Engineer: A phenylalanine at the very end of the target's chain forms part of this site. The target is a KOW domain-containing protein from Intramacronucleata, and the binder is an antibody Fv.

Target: MGKIMKPGRVVILLAGRHAGKKAIIVRQHDDGKKDKKFAHALVAGIERNPLKVTGRMSQKKIARRSKVKPFVKLVNYNHLMPTRYLVATEIDLKTSVSEDKLANKESRKQMKREVRKLFEEKYNNPAPKSDKTNHVGFFFKKLRF

Starting binder: VH: EVQLVESGGGLIQPGGSLRLSCAASGLTFSSNFMHWVRQAPGKGLEWVSVLHPNGRTRYADSVKGRFTISRNNSKNTLYLQMNSLRAEDTAIYYCARLFMGSLDSWGQGTLVTVSS VL: DIQMTQSPSSVSASVGDRVTITCRASQGDINFLAWYQQKPGKAPQLLIYAIDYRPSGVPPRFSGSGSGTDFTLTITSLQPEDFASYYCQQLSLSLLITFGGGTKVEIK

Co-folded model of the target and the binder:
Amino acid sequence: MGKIMKPGRVVILLAGRHAGKKAIIVRQHDDGKKDKKFAHALVAGIERNPLKVTGRMSQKKIARRSKVKPFVKLVNYNHLMPTRYLVATEIDLKTSVSEDKLANKESRKQMKREVRKLFEEKYNNPAPKSDKTNHVGFFFKKLRF
Amino acid sequence: EVQLVESGGGLIQPGGSLRLSCAASGLTFSSNFMHWVRQAPGKGLEWVSVLHPNGRTRYADSVKGRFTISRNNSKNTLYLQMNSLRAEDTAIYYCARLFMGSLDSWGQGTLVTVSS
Amino acid sequence: DIQMTQSPSSVSASVGDRVTITCRASQGDINFLAWYQQKPGKAPQLLIYAIDYRPSGVPPRFSGSGSGTDFTLTITSLQPEDFASYYCQQLSLSLLITFGGGTKVEIK
């Protein structure tokens, strides 16, 4: 089961506060760890998607509405649905996100700021539209179900 | 290990009602998508209903308005209330758990026969 | 809704044969596809998930492939225990599932 859960996999959360939200696997633990013996993953995702923008809006309003609210947490595999989308090369979270940064309030805040900056950079600078797979585009779309 | 055991099947006349149960161990319903799937004698698999972890429900068009999926989390039991039963509802009914995109755990099924 | 067209509906084959079963989706917005094996009188069992991933305990003679709307289950050397019915199941991005019509693999 572990090969589908790998860094860069876009997943949908199935339970908890972020149920229905999309995230990217940063690190998987297919066999668990000593302090968490079940399969789980460190994920970074979007709690609040950017709002729509139009050509009539001021640059200030466009900037405000283009913000992303991120989240970072450890999630049991039972609470994750993998998708066919993989964004490992487009959105690289390895240097910004780690489990040790979750232990401290200040390090969590800094980590989230870095994640937000990365997500907003990719949202505002999309890949060429000719690619039918559009993996990054899927990650930023609001999922309805 | 996840185990699912269905019960409550039987013979019922058209227009009648029946409630199926699915007792689970090794999982919690508030953390899992749970499905009912049926199979008429000699026929293929037909999806019936899903209960989301958050309580949202969906139904196949063939049963919409007649069937209700629900759960009791403290008893770890999933239910399918079937009303206004028709002959075409005759089938083995399975409960199943969706995990990582597929139905990886199935019960052994309970037979529902709708016949005069 | 996404409809799955599975073919053939049945196939007669001998031990050692290569068997190929196909599923075609009516739309390309499926997320993943799974295959199930069902022996008479038993519940279905997961055989292949996420298009081409084989669960632990499933023999390597079973393989899945495909993309877009077209998907295939292949049995490369049919064994006596493989005579069963096979079903594909799609999972949409909206988390709804549908099954193919099934394929009965029979001994020739």

How should I read the results?

Analyst: All structures and all verdicts on binding are computed, not measured. Residues marked HC or LC belong to the binder's heavy or light chain, numbered sequentially along each; unmarked residues are the target's. Each round is compared with the reference, the best design so far.

Engineer: Would you keep HC P53V, in CDR-H2, or drop it?

Analyst: Keep it; predicted binding improves, making this the reference. The proline only grazes Leu14, whereas valine packs against Ala15 and His79. Its branched, nonpolar side chain probably fills that spot better.

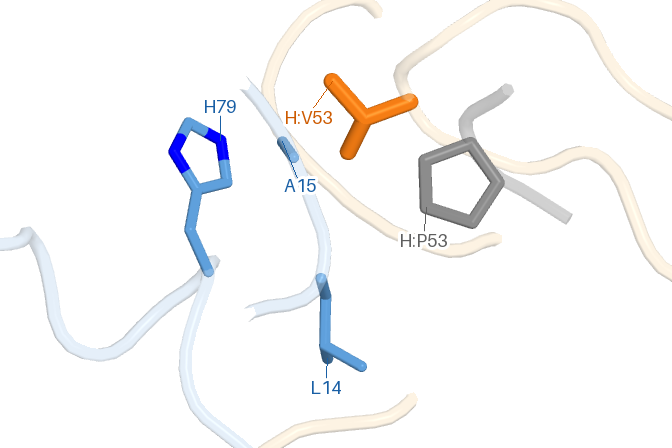
HC P53V beside Leu14, Ala15 and His79, with the old side chain gray, the new one orange and target residues blue. Each close-up shows one of several predicted models, with close polar atoms joined by dashes; only those that persist from model to model count as bonds in the text.

Engineer: Is binding preserved with HC F99L plus LC Y53H and L93R?

Analyst: No, predicted binding is reduced. HC Leu99, in CDR-H3, trades Tyr77 for Asn78, and LC His53, in CDR-L2, keeps Ile4 but loses Lys3. LC Arg93, in CDR-L3, leaves Thr83 and Phe138 and hydrogen-bonds to the Gly20 and Leu143 backbones. The pose shifts, however, and HC Val53 loses Ala15.

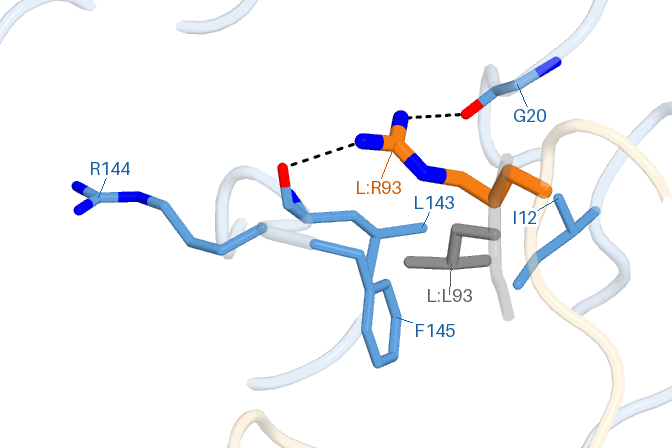
LC L93R near Ile12, Gly20, Leu143 and Phe145.

Engineer: What happens to affinity with HC V53I and M100L plus LC S94N?

Analyst: Predicted affinity rises, and all three carry forward. HC Ile53 retains Ala15 and His79. HC Leu100, in CDR-H3, keeps the largely nonpolar patch of Met5, Tyr77 and Pro82 but releases Ile4, while LC Asn94 eases off Phe145. A shifted pose brings LC Phe32 against Ile12 and Met81. That repacking may help, though no mutation can claim the credit alone.

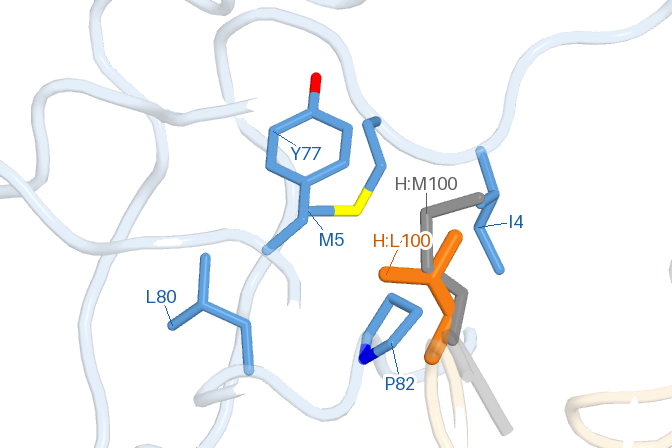
HC M100L among Ile4, Met5, Tyr77 and Pro82.

Engineer: Does binding rise after HC L98I plus LC Y53E and L93V?

Analyst: No, it is predicted to fall. HC Ile98 loses a faint touch on Leu14. LC Glu53 exchanges Ile4 packing and an Arg9 hydrogen bond for Gly2 and the Lys3 backbone. The shorter LC Val93 meets Phe138 but loses Leu143 and Phe145 as the pose shifts. Reduced hydrophobic coverage is a plausible cause.

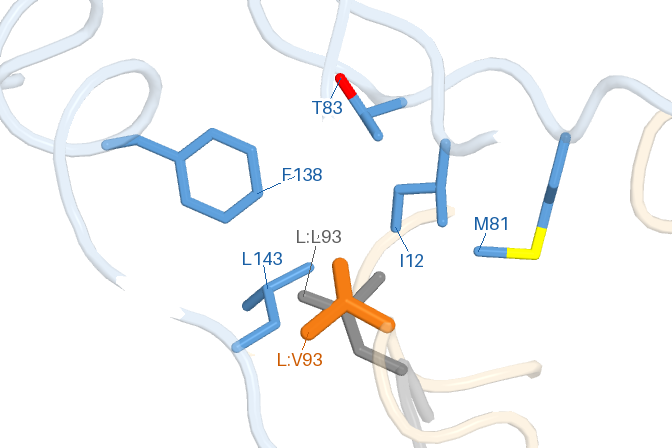
LC L93V near Ile12, Phe138 and Leu143.

Engineer: Rate HC F99L alone: helps, hurts or neutral?

Analyst: It hurts predicted binding. Leucine still meets Tyr77 and adds Asn78, but the LC loses contacts with Ile12 and Arg84. I infer that the flat aromatic ring seats the antibody better against Tyr77.

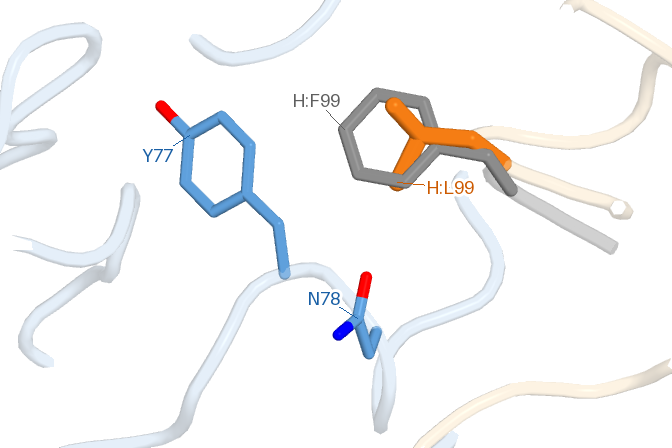
HC F99L beside Tyr77 and Asn78.

Engineer: Keep or drop HC S31D, in CDR-H1?

Analyst: Either way; predicted binding hardly shifts, so the reference stays. Both residues hydrogen-bond to Asn78 through their own backbone, which may explain why the side chain matters little here.

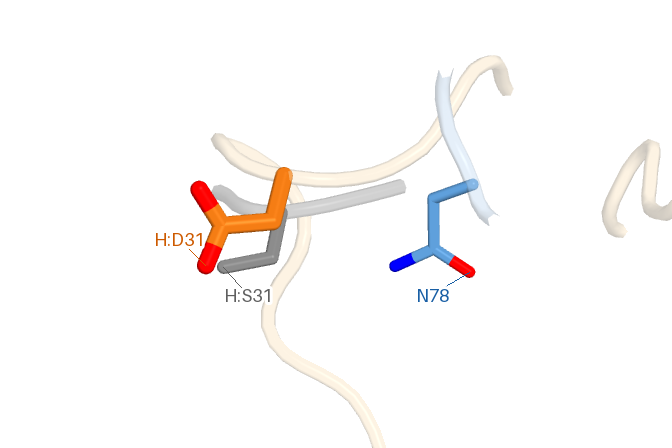
HC S31D beside Asn78.

Engineer: Does binding survive HC I53T and F99E plus LC Y53L and L95I?

Analyst: No, predicted binding is greatly reduced, and no reliable pose emerges. The original residues cover Ala15, His79, Tyr77, Ile4 and Leu14. Putting polar threonine and charged glutamate at packing positions could be costly, but the new contacts are unknown.

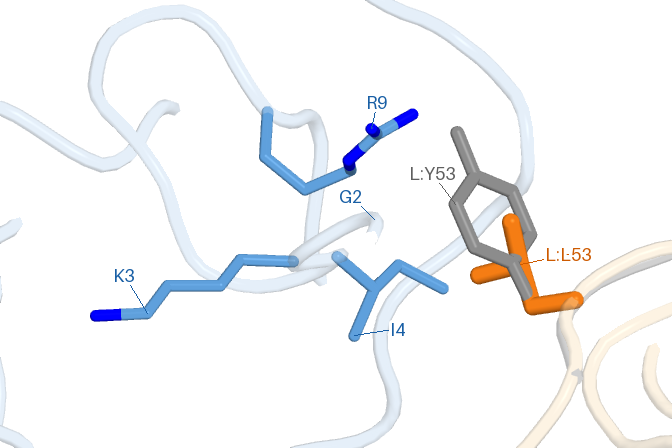
LC Y53L with Gly2, Lys3, Ile4 and Arg9.

Engineer: What happens with HC N32L and R97S plus LC Y49E?

Analyst: Predicted affinity falls steeply, and the antibody docks differently. Leucine cannot make the side-chain hydrogen bonds available to HC Asn32, and the bond to Asn78 disappears, as does HC Arg97's slight contact there. In the framework, LC Glu49 abandons Ile4 for a salt bridge with Arg84, which apparently does not compensate.

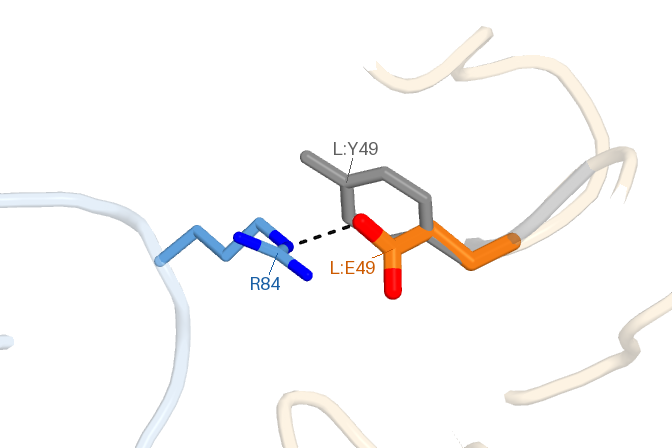
LC Y49E beside Arg84.

Engineer: Does binding rise with HC F99V plus LC I51L and L95F?

Analyst: No, modelled binding falls. LC Phe95 adds Met81 and Phe145 to its Leu14 contact, but LC Leu51 leaves Arg84. The pose shifts, and both HC Val99 and HC Leu100 lose Tyr77, consistent with a preference for a ring at HC 99.

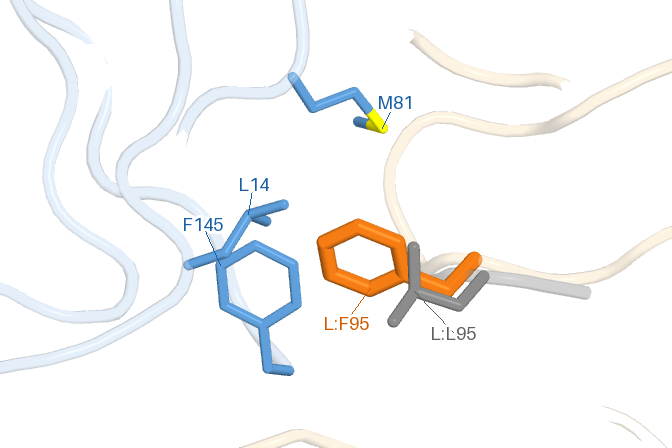
LC L95F with Leu14, Met81 and Phe145.

Engineer: How do you rate HC H52Y and I53V plus LC F32L?

Analyst: Neutral in the prediction, so the reference stands. HC Tyr52 loses weak contacts with Leu14 and Ala15, and HC Val53 gives up His79. LC Leu32, in CDR-L1, moves from Ile12, Met81 and Thr83 to Ile4, Pro82 and Arg84, while its neighbors gain hydrogen bonds. Gains and losses seem to balance.

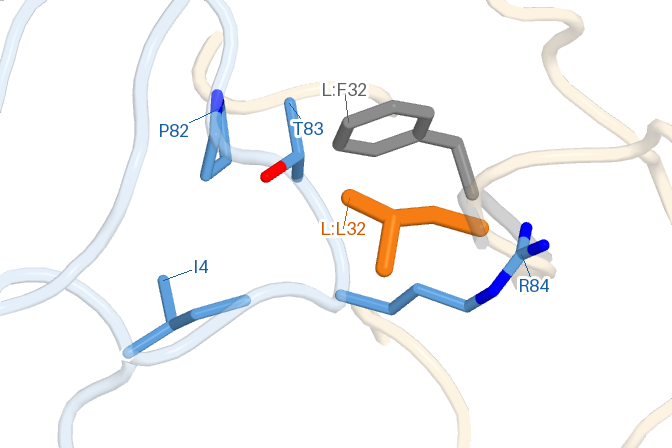
LC F32L with Ile4, Pro82, Thr83 and Arg84.

Engineer: Would you keep HC G101Y with LC N31D and S56A?

Analyst: Drop them; predicted binding suffers badly, with no dependable pose. HC Gly101 lies close to Met81 and Pro82, so tyrosine may not fit. LC Asn31 only brushes Tyr85 and Phe138, and LC Ser56 has no lasting contact. Crowding is plausible but untested alone.

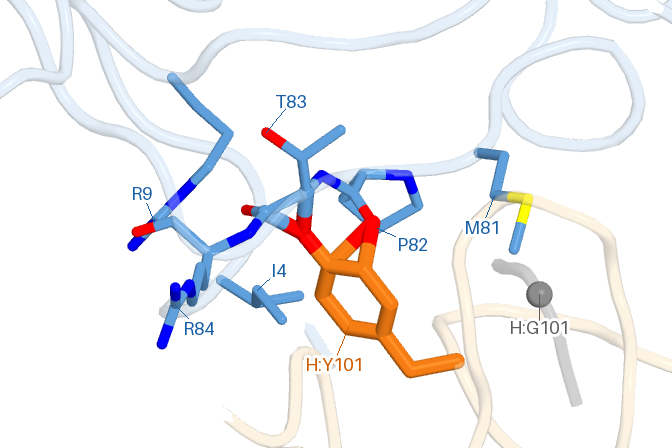
HC G101Y near Ile4, Arg9, Met81 and Pro82.

Engineer: Is binding preserved with HC N32Q plus LC F32I and Y53F?

Analyst: Yes, predicted binding is essentially preserved, leaving the reference unchanged. The longer HC Gln32 loses the Asn78 hydrogen bond, and LC Ile32 retains only Met81. LC Phe53, lacking the hydroxyl, loses Arg9 but keeps Ile4. Neither hydrogen bond appears indispensable.

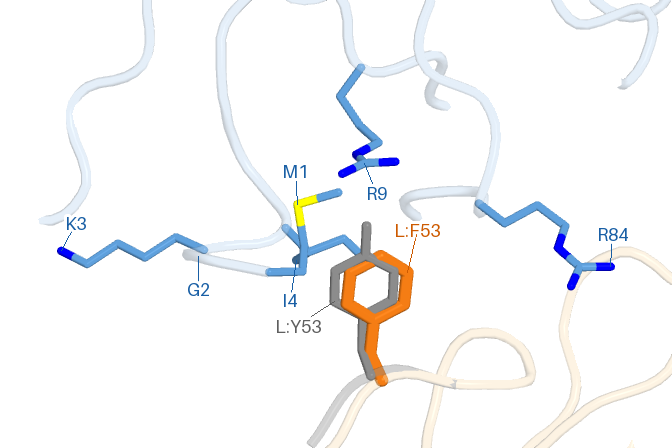
LC Y53F near Lys3, Ile4 and Arg9.

Engineer: What do HC N32F and LC N31F, Y49R and Y53I do to affinity?

Analyst: Predicted affinity falls. HC Phe32 packs against Asn78 instead of hydrogen-bonding, and LC Phe31 gains packing on Tyr85, Phe138 and Leu143. LC Arg49 and LC Ile53 both retain Ile4, but the Arg9 bond goes and HC Ile53 loses His79. The contacts do not single out a cause.

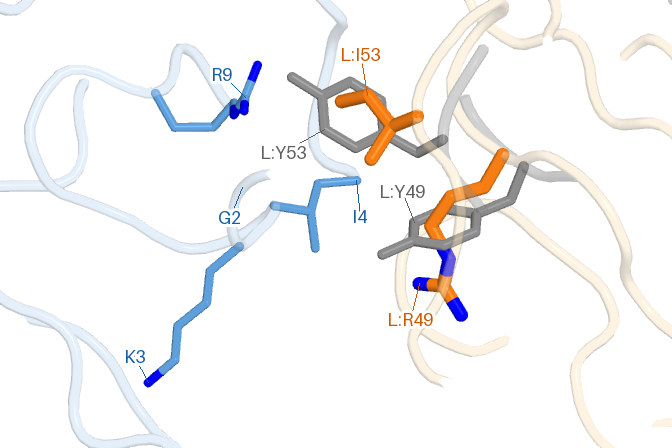
LC Y53I and Y49R near Lys3, Ile4 and Arg9.

Engineer: Does binding rise after HC L100I plus LC I51V, Y53W and L93V?

Analyst: No, it falls sharply in the prediction. LC Trp53 spreads from Met1 to Ile4 but loses Arg9. HC Ile100 loses Tyr77, LC Val51 nearly leaves Arg84, and LC Val93 keeps only Phe145. These side chains branch closer to the backbone or are shorter, so they may lack the necessary reach.

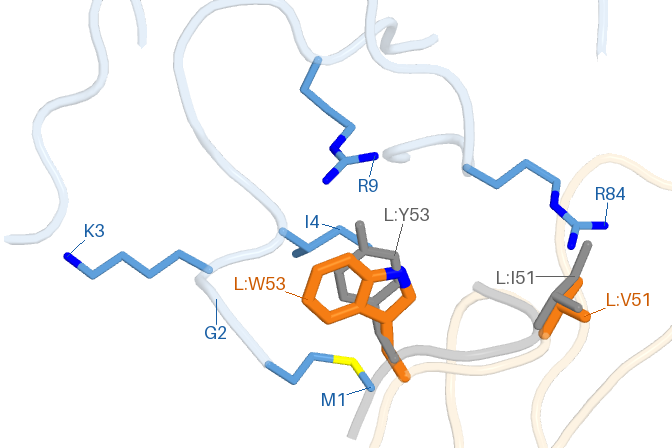
LC Y53W and I51V with Met1, Ile4, Arg9 and Arg84.

Engineer: Rate HC S31D with LC D29S, F32G and Y53F.

Analyst: They help predicted binding and become the reference. HC Asp31 now bonds through its backbone to His79 as well as Asn78. LC Ser29, like the aspartate, makes no steady contact, and LC Phe53 keeps Ile4 without Arg9. LC Gly32 surrenders its packing, yet HC Phe33 gains His79, HC Phe99 gains Asn78 and LC Asn31 gains Phe138. Removing bulk may let other residues settle closer, though that is not isolated, and HC S31D alone is neutral.

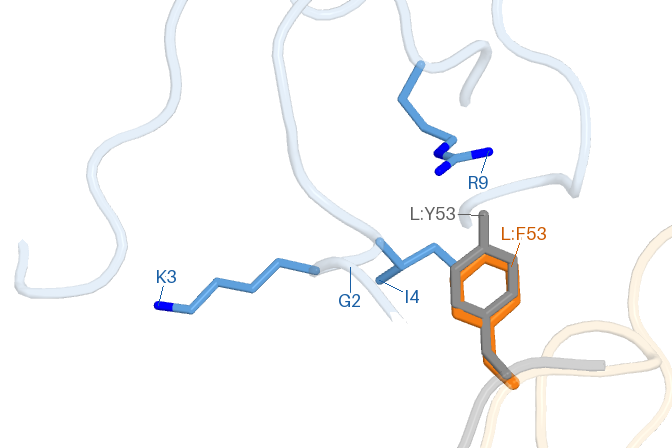
LC Y53F with Gly2, Lys3, Ile4 and Arg9.

Engineer: Keep or drop HC D31G with LC I51W and L93V?

Analyst: Drop them; predicted binding suffers. LC Trp51 adds Thr83 to Arg84, but HC Gly31 loses the His79 bond and HC Ile53 loses Ala15. LC Val93 again misses Leu143, suggesting that leucine's length is useful.

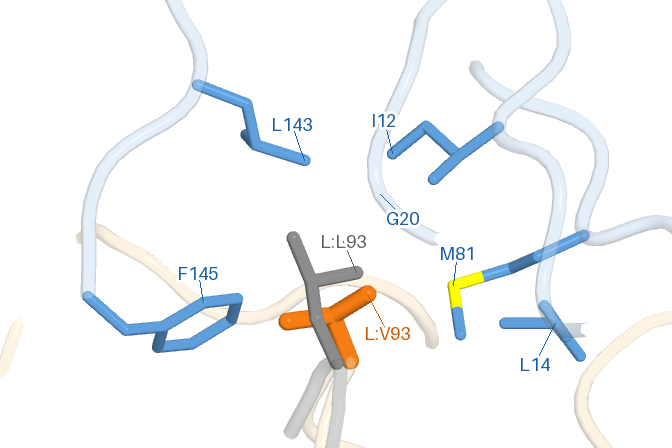
LC L93V near Ile12, Leu143 and Phe145.

Engineer: Is binding preserved with HC F99Y and L100A plus LC R54Q?

Analyst: No, predicted binding is reduced. HC Tyr99 retains Tyr77 and Asn78, and LC 54 has no steady contact either way. The small HC Ala100 keeps Pro82 but loses Met5 and Tyr77, making an underfilled patch the likeliest explanation.

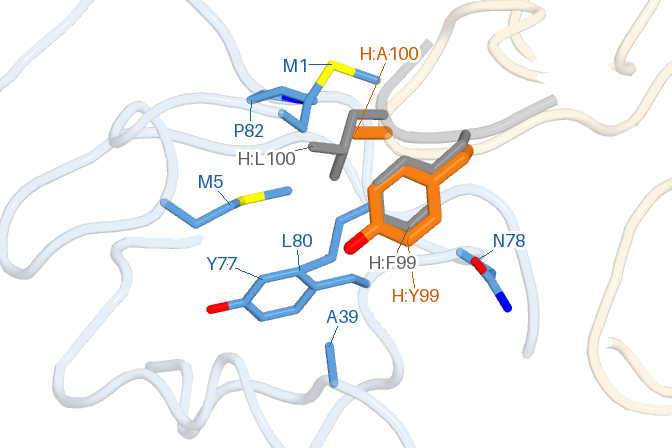
HC L100A and F99Y near Met5, Tyr77, Asn78 and Pro82.

Engineer: Which design comes out best overall?

Analyst: The one carrying HC S31D, P53I and M100L with LC D29S, F32G, Y53F and S94N. Its predicted binding is far better than the start's, and its modelled interface is confident.

Final binder: VH: EVQLVESGGGLIQPGGSLRLSCAASGLTFSDNFMHWVRQAPGKGLEWVSVLHINGRTRYADSVKGRFTISRNNSKNTLYLQMNSLRAEDTAIYYCARLFLGSLDSWGQGTLVTVSS VL: DIQMTQSPSSVSASVGDRVTITCRASQGSINGLAWYQQKPGKAPQLLIYAIDFRPSGVPPRFSGSGSGTDFTLTITSLQPEDFASYYCQQLSLNLLITFGGGTKVEIK

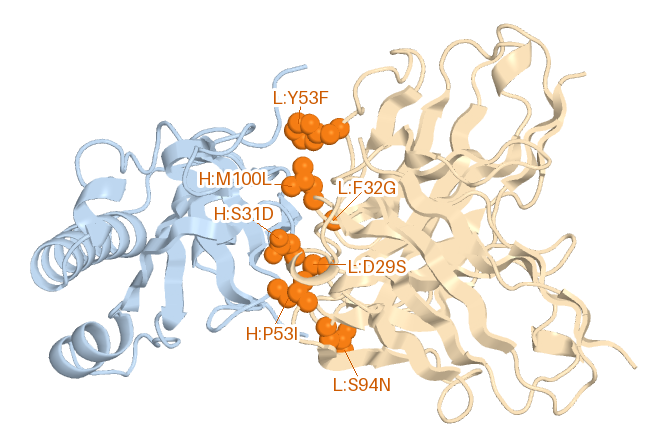
The final complex, with the target pale blue, the binder pale orange and side chains that differ from the start as orange spheres.

Engineer: So what does this target want?

Analyst: The predictions favor well-fitted nonpolar side chains: isoleucine or valine at HC 53 against Ala15 and His79, phenylalanine at HC 99 against Tyr77, and leucine at HC 100 across Met5, Tyr77 and Pro82. They favor leucine at LC 93 for Leu143 and Phe145, and tyrosine or phenylalanine at LC 49 and 53 beside Ile4. HC Phe33 and LC Leu95 cover Leu14.

Polar contacts complete the modelled interface. The HC Asp31 backbone and HC Asn32 engage Asn78, while Arg84 meets LC Ile51, the LC Gly66 backbone and, through a salt bridge, LC Asp52. LC 32 needs no large side chain.

The predictions argue against leucine at HC 99. Less certainly, since those mutations come in groups, they discourage shortening HC 100 or LC 93, enlarging HC Gly101, and putting charges at the nonpolar packing positions.